# Shaping a minibinder against a Ralstonia thioesterase

The target is a thioesterase protein from Ralstonia solanacearum.

Target sequence: MSQPEHPAETVSLPAGKQPAVRVMPMPADANVHGDVFGGWIMAQVDIAGSIPAVVRANGRVATVAVNSFVFKQPVYVGDLVSFYASVAKTGRTSITVDVEVYAQRMGSNGRHETVKVTEATLTYVATDESRKPRMLPPL

Starting minibinder: MRKDEFIEIFESHLKSFLKFAKEFLETSNPSEGDIQLVLKFFKETLKNFLNYAKDELEEEEEQ

Backbone model:
Amino acid sequence: MSQPEHPAETVSLPAGKQPAVRVMPMPADANVHGDVFGGWIMAQVDIAGSIPAVVRANGRVATVAVNSFVFKQPVYVGDLVSFYASVAKTGRTSITVDVEVYAQRMGSNGRHETVKVTEATLTYVATDESRKPRMLPPL
Amino acid sequence: MRKDEFIEIFESHLKSFLKFAKEFLETSNPSEGDIQLVLKFFKETLKNFLNYAKDELEEEEEQ
């Protein structure tokens, strides 16, 4: 019994959420076959995660750890890539952020499809102008 | 920060770096620029982590 032509797990973008970053990779961000470099994706994940971290900290943050980073699907030139970031937990000076990454592309059936391409968790620390850790403001 | 929380975060970071590096090297022929980007990111993150850990240890000693 043959499978339908749905090789990737097709999902929907997170309902009711705005992405922190939405971008289309350029050819310079990929190899000659159009596969986007993992370093580029990592850099975008860090930028995306810092956005809610900066909001929570009401100021500067610095990345202190990559708690997890999972590549699920390749990213290609021509994908519309959306990065969703949300604060998972906080400490005295720290902000732990979950990042989920989705790519929208033209599927083999000629319809748009959305796939989850990356999941990550990063920890940021609020810093002052001297780059020393700073207490998070109260909620 | 409790000592075990610090070790857990540090261990998770190192494990994530190793997993990332393996996945990265298993893709065909990463560019020199992409390699330098990844290395710079992990070097800066480790520096930041050490500053964070130092601050947490000093704060606990003052309490």

All structures here are computer models, and the effects on binding are predicted from them rather than measured.

## The target's strand around A65

What happens with the binder changes H13I and T45V? In the starting design, H13 rests on target A65 and hydrogen-bonds to the backbone of target V66, while T45 covers target T63, V64 and A65.

The design is predicted to bind far more weakly, and no reliable complex emerges. Isoleucine cannot make histidine's side-chain hydrogen bond, which may matter, though the two changes are not separated here.

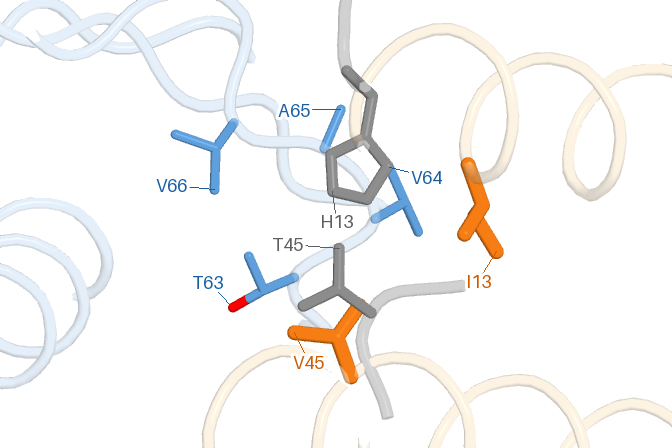
H13I and T45V beside target T63 to V66, with old side chains gray, new ones orange and target residues blue. Here and below, any dashes link polar atoms that lie close in one sampled model; the text counts only contacts that most of the models share.

How does the starting binder respond to T45V, N48H and E59D? T45 lies along the target strand, N48 touches target A62 and V64 and hydrogen-bonds to the T63 backbone, and E59 forms a salt bridge with target R92.

A much weaker binder is expected. Its placement is too uncertain to show new contacts, though altering neighbors 45 and 48 together may spoil the fit against the strand.

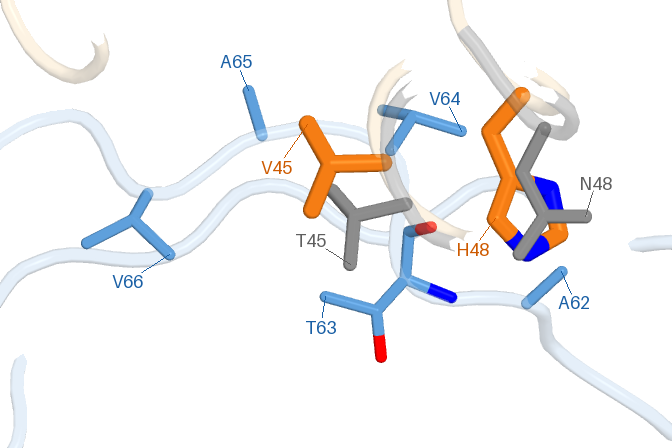
N48H and T45V, laid onto the starting design's pose, beside target A62 to V66.

What about F41Y, N48I and F49M, all in the binder's second helix? F41 sits against target M42, D46, T63 and V66, N48 bonds to the target backbone, and F49 touches target V64.

Predicted binding is far weaker, with no dependable bound arrangement. An added hydroxyl in a crowded site or the missing asparagine hydrogen bond could contribute, but neither can be singled out.

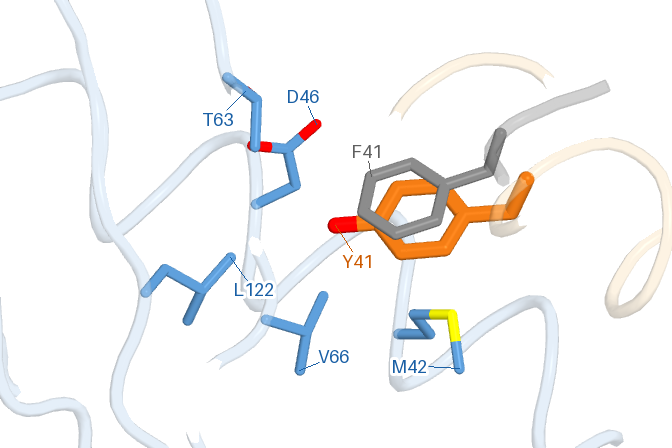
F41Y among target M42, D46, T63, V66 and L122.

What follows from H13M and V38P? Binder H13 hydrogen-bonds to the target strand at V66, and binder V38 leans on target M42.

This design is expected to bind much more weakly, and the model cannot place it with confidence. Proline may distort the second helix, while methionine, like isoleucine, cannot replace histidine's hydrogen bond.

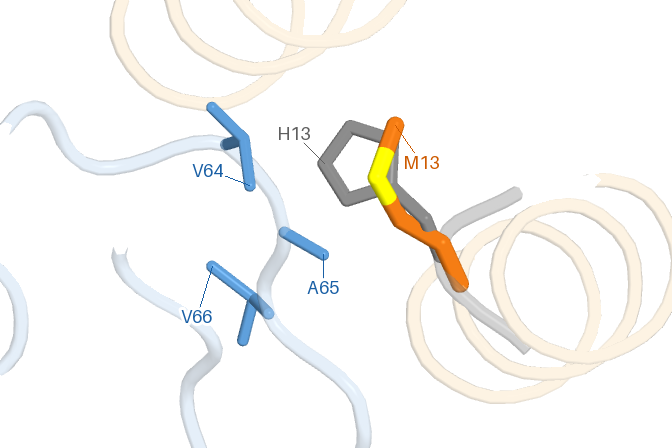
H13M beside target V64, A65 and V66.

## The target's loops at F37 and R92

How do D34T and D55W affect the starting binder? D34 touches target F37 and hydrogen-bonds to the backbone of target G39 and W40. D55 pairs with target R92 and rests on P133.

The pair is predicted to bind more weakly. T34 only grazes target F37, W55 lies against target T93 and P133, and binder F20, E23 and S31 lose contacts. Aspartate suits the exposed backbone NH groups at the start of a helix, so losing those bonds is a plausible cost.

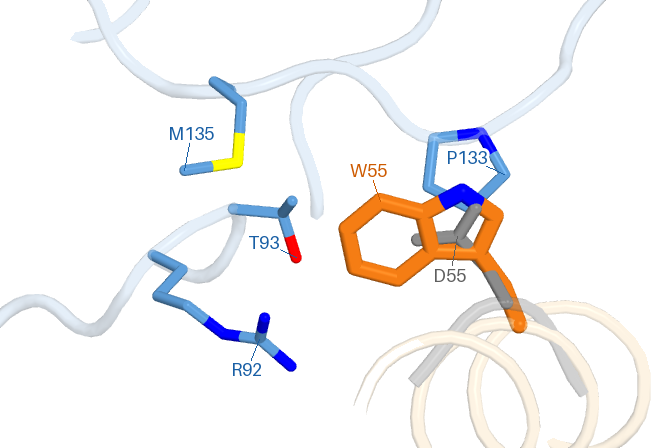
D55W near target R92, T93, P133 and M135.

What if the binder takes S28T and D34E? S28 is a loop residue with no lasting target contact, while D34 bonds to the start of the target helix at G39 and W40.

The result is expected to be a weaker binder. T28 remains out of contact, and E34 touches target F37 without the hydrogen bonds. Since the charge is unchanged, the longer side chain probably fits this spot less well.

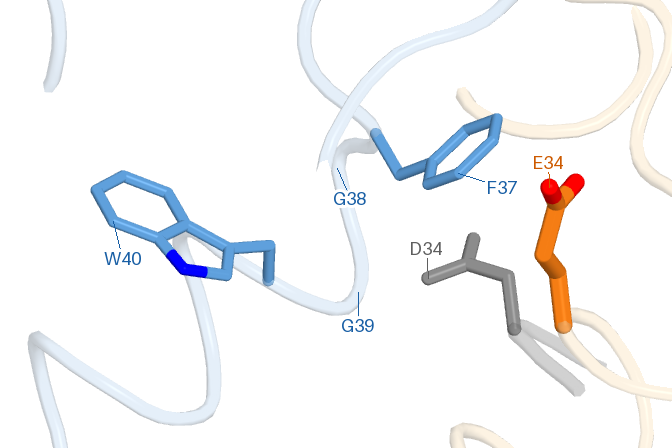
D34E beside target F37, G38, G39 and W40.

## The target's sheet and its edges

What comes of the binder changes S16T, L37F and Y52W? S16 touches target V66 and bonds to its backbone, L37 covers target G39 and A43, and Y52 lies on target V64, S94 and V125.

This design is predicted to bind far more tightly and becomes the current lead, with all three changes carried forward. Each position keeps its partners. T16 adds a hydrogen bond to the target N67 backbone and reaches S68 and F69, while W52 adds target T123 and a hydrogen bond to T93. Fuller coverage of the sheet probably outweighs losses elsewhere, including binder D34's bond to target W40, but no change is tested alone.

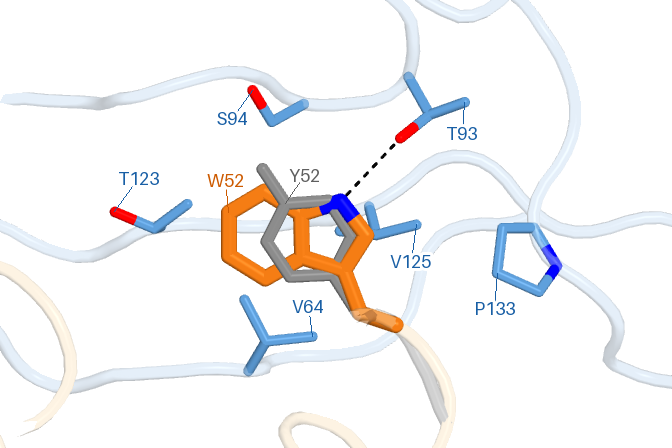
Y52W among target V64, T93, S94, T123, V125 and P133.

How does the current lead fare with I9T, D55W and E59D? Binder I9 only brushes target A65, N67 and T123, while D55 and E59 both form salt bridges with target R92.

Predicted binding is about the same, so the lead stays. T9 remains peripheral, D59 keeps its salt bridge, and W55 meets target T93 and P133, bonding to the latter's backbone. Those contacts may offset the lost charge pair at position 55.

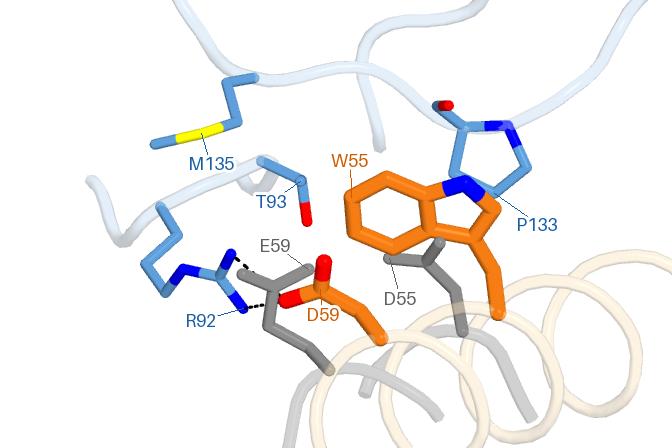
D55W and E59D near target R92, T93, P133 and M135.

What do N48Y and D55E do? Binder N48 touches target A62 and V64 and bonds to the T63 backbone, and binder D55 engages target R92 and P133.

The design is expected to bind about as tightly as the current lead and is not kept. Y48 lies against target A62 and R131 without the hydrogen bond, and E55 retains only target P133. New backbone bonds, from binder K19 to target F69 and binder D34 to target G39, may compensate.

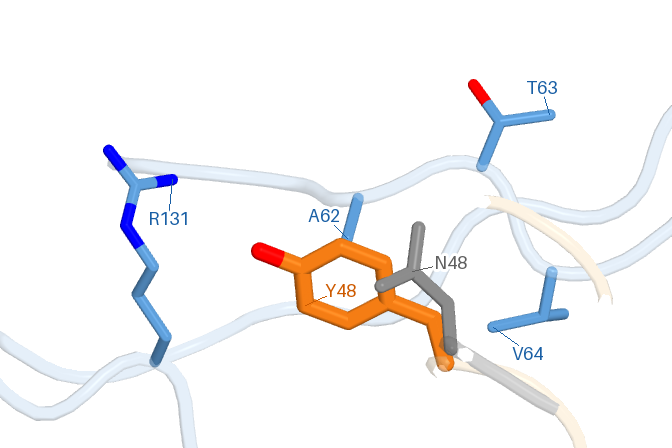
N48Y beside target A62, T63, V64 and R131.

Where do T45V and E59D leave the binder? In the current lead, T45 touches target T63 and V64, and E59 lies against target R92 in a salt bridge.

Little change in binding is predicted, and the lead stands. V45 keeps its neighbors and adds target A65, while D59 preserves the salt bridge. Valine resembles threonine in shape, suggesting that the hydroxyl is dispensable in this lead.

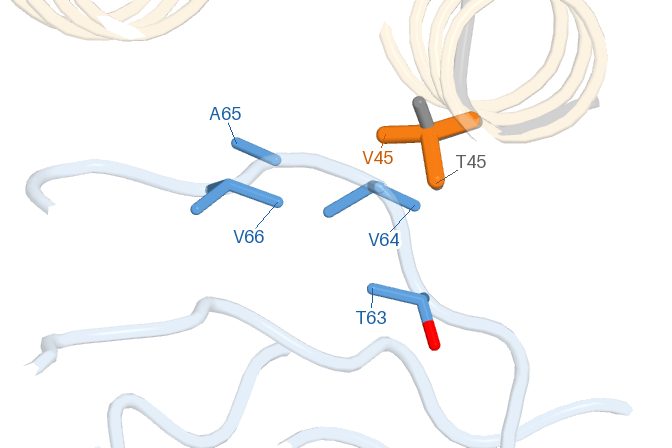
T45V against target T63, V64, A65 and V66.

## The target's helix around M42

What is the effect of D34N with F41A? Binder D34 now simply touches target F37, while binder F41 fits against target M42, D46 and V66.

This design is predicted to bind more weakly than the current lead. N34 keeps its contact, but A41 makes no steady contact with the target. Removing the large ring from between the target's helix and strand is the likelier cause.

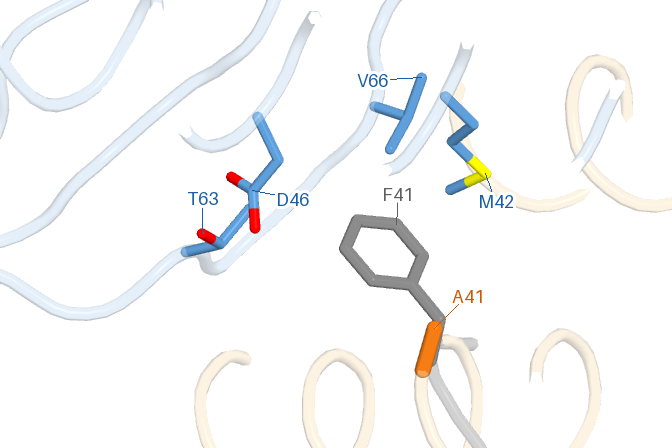
F41A facing target M42, D46, T63 and V66.

How do the binder changes F24E, F37L and N51D play out? Binder F24 skims target G38 and G39, binder F37 covers target G39 and A43, and N51 just reaches target P133.

Expected binding is essentially unchanged, and none is adopted. E24 is out of contact, L37 covers the same target residues, and D51 stays marginal. Leucine appears sufficient at 37, which points toward T16 or W52 as the source of the earlier gain.

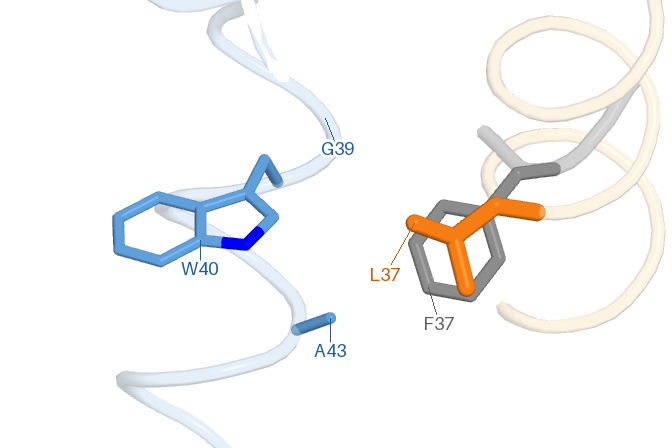
Binder change F37L beside target G39, W40 and A43.

What happens when the binder takes D34Q and F37K? D34 rests on the target's F37, and the binder's own F37 sits over target G39 and A43.

The design is predicted to bind about equally well, leaving the current lead in place. Q34 still touches target F37, and K37 has no lasting partner. Position 37 seems to contribute little, and D34 may be easier to replace here because it lacks steady backbone bonds in this lead.

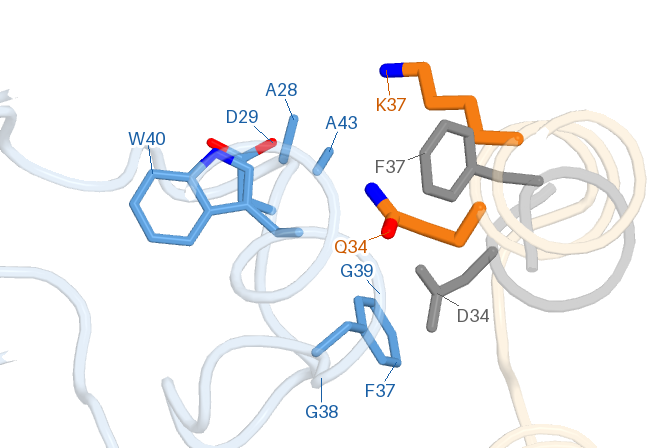
Binder changes D34Q and F37K near target A28, D29, F37 to W40 and A43.

## Across the target's helix and sheet

What results from V38P, N48Y and F49M? Binder V38 grazes target G39, N48 bonds to the target T63 backbone, and both N48 and F49 touch target V64.

A far weaker binder than the current lead is expected. P38 makes no steady contact, Y48 meets target A62 and R131, and M49 touches target V64 and A65. Binder T16 loses its bonds to the target V66 and N67 backbone. Since N48Y is tolerated in another combination, helix distortion by proline or loss of the F49 ring seems more likely to be responsible.

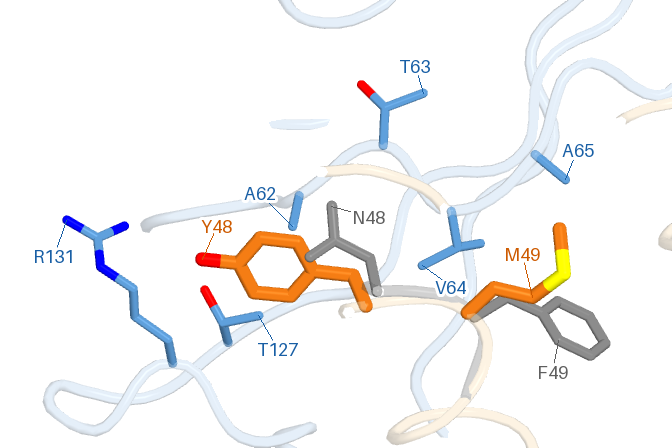
N48Y and F49M near target A62 to A65, T127 and R131.

How does the binder handle F20V, N29D and N51I? F20 nestles among target G38, M42, F69 and F71, while N29 and N51 only brush target F37 and P133, respectively.

Predicted binding holds about level, so the lead is retained. V20 keeps target M42 and F71, D29 remains marginal, and I51 settles against target P133. A smaller hydrophobic residue may suffice at 20, or gains elsewhere may mask its cost.

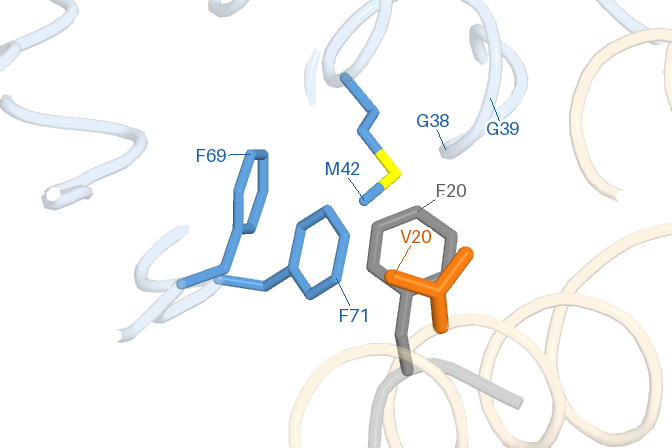
F20V among target G38, G39, M42, F69 and F71.

What do S12Q, F42I and W52N bring? Binder S12 touches target N67, and binder F42 touches target M42. W52 spans target V64, S94, T123 and V125 and hydrogen-bonds to T93.

The design is predicted to bind much more weakly, with no trustworthy placement on the target. Small, polar asparagine probably cannot cover tryptophan's largely nonpolar patch, although the other changes may contribute.

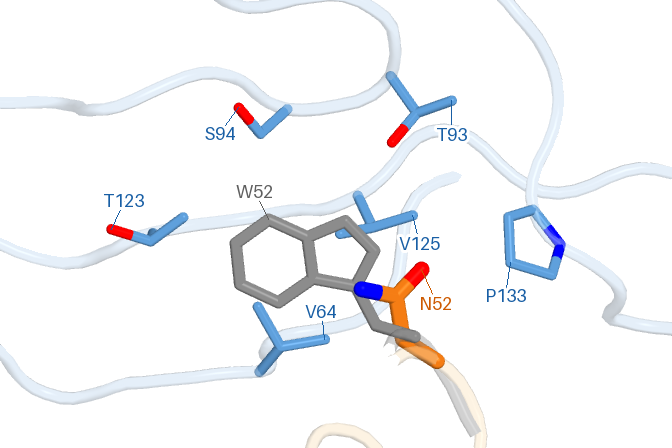
W52N near target V64, T93, S94, T123, V125 and P133.

What about S12K and E23H in the binder's first helix? S12 lies against target N67, and E23 makes only glancing contact with target F71.

This design is expected to be a stronger binder and becomes the current lead, keeping both changes. K12 stays against target N67, and H23 has no steady contact. Binder K19 and D34 gain bonds to the backbone of target F69 and G39, and binder S31 regains target F37, while T16 loses its bond to target N67. The same shifts accompany N48Y with D55E without benefit, so the contacts do not explain this gain.

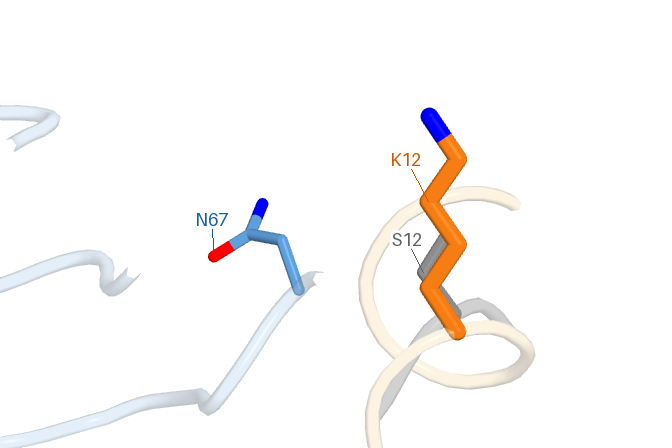
S12K beside target N67.

## What the target wants

The best design overall carries S12K, S16T, E23H, L37F and Y52W. It has a confidently modelled interface and is predicted to bind far more tightly than the start.

Final sequence: MRKDEFIEIFEKHLKTFLKFAKHFLETSNPSEGDIQFVLKFFKETLKNFLNWAKDELEEEEEQ

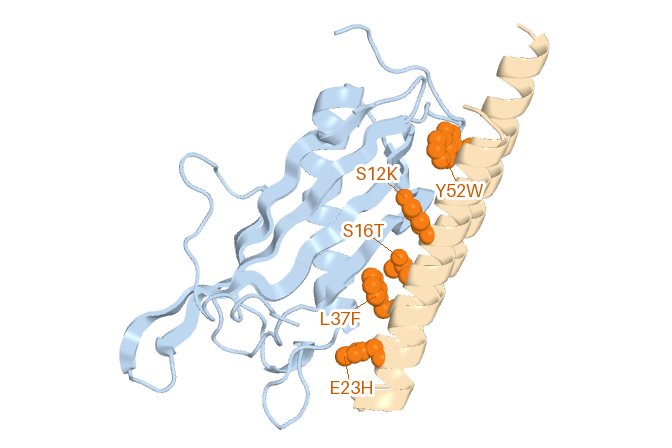
The whole final complex, with the target pale blue, the binder pale orange and side chains that differ from the start as orange spheres.

The predictions favor large aromatic side chains at binder positions 41 and 52: phenylalanine against target M42, D46 and V66, and tryptophan over target V64, T123 and V125. They also favor hydrogen bonds to the target strand at V66, supplied by binder H13 and T16. Short, acidic D34 suits the start of the target helix where it can reach the backbone, and K12 with H23 is favored as a pair. Because every design combines changes, these individual roles are inferences.

Binder positions 20, 37, 45, 48, 55 and 59 accept substitutes in at least one combination, though each such design keeps an acidic partner for target R92. The predictions argue against shrinking positions 41 or 52, replacing H13 with a nonpolar residue, or putting proline at 38 in the second helix. F42 and F49 are also safer retained, since every design that alters them is predicted to bind far more weakly.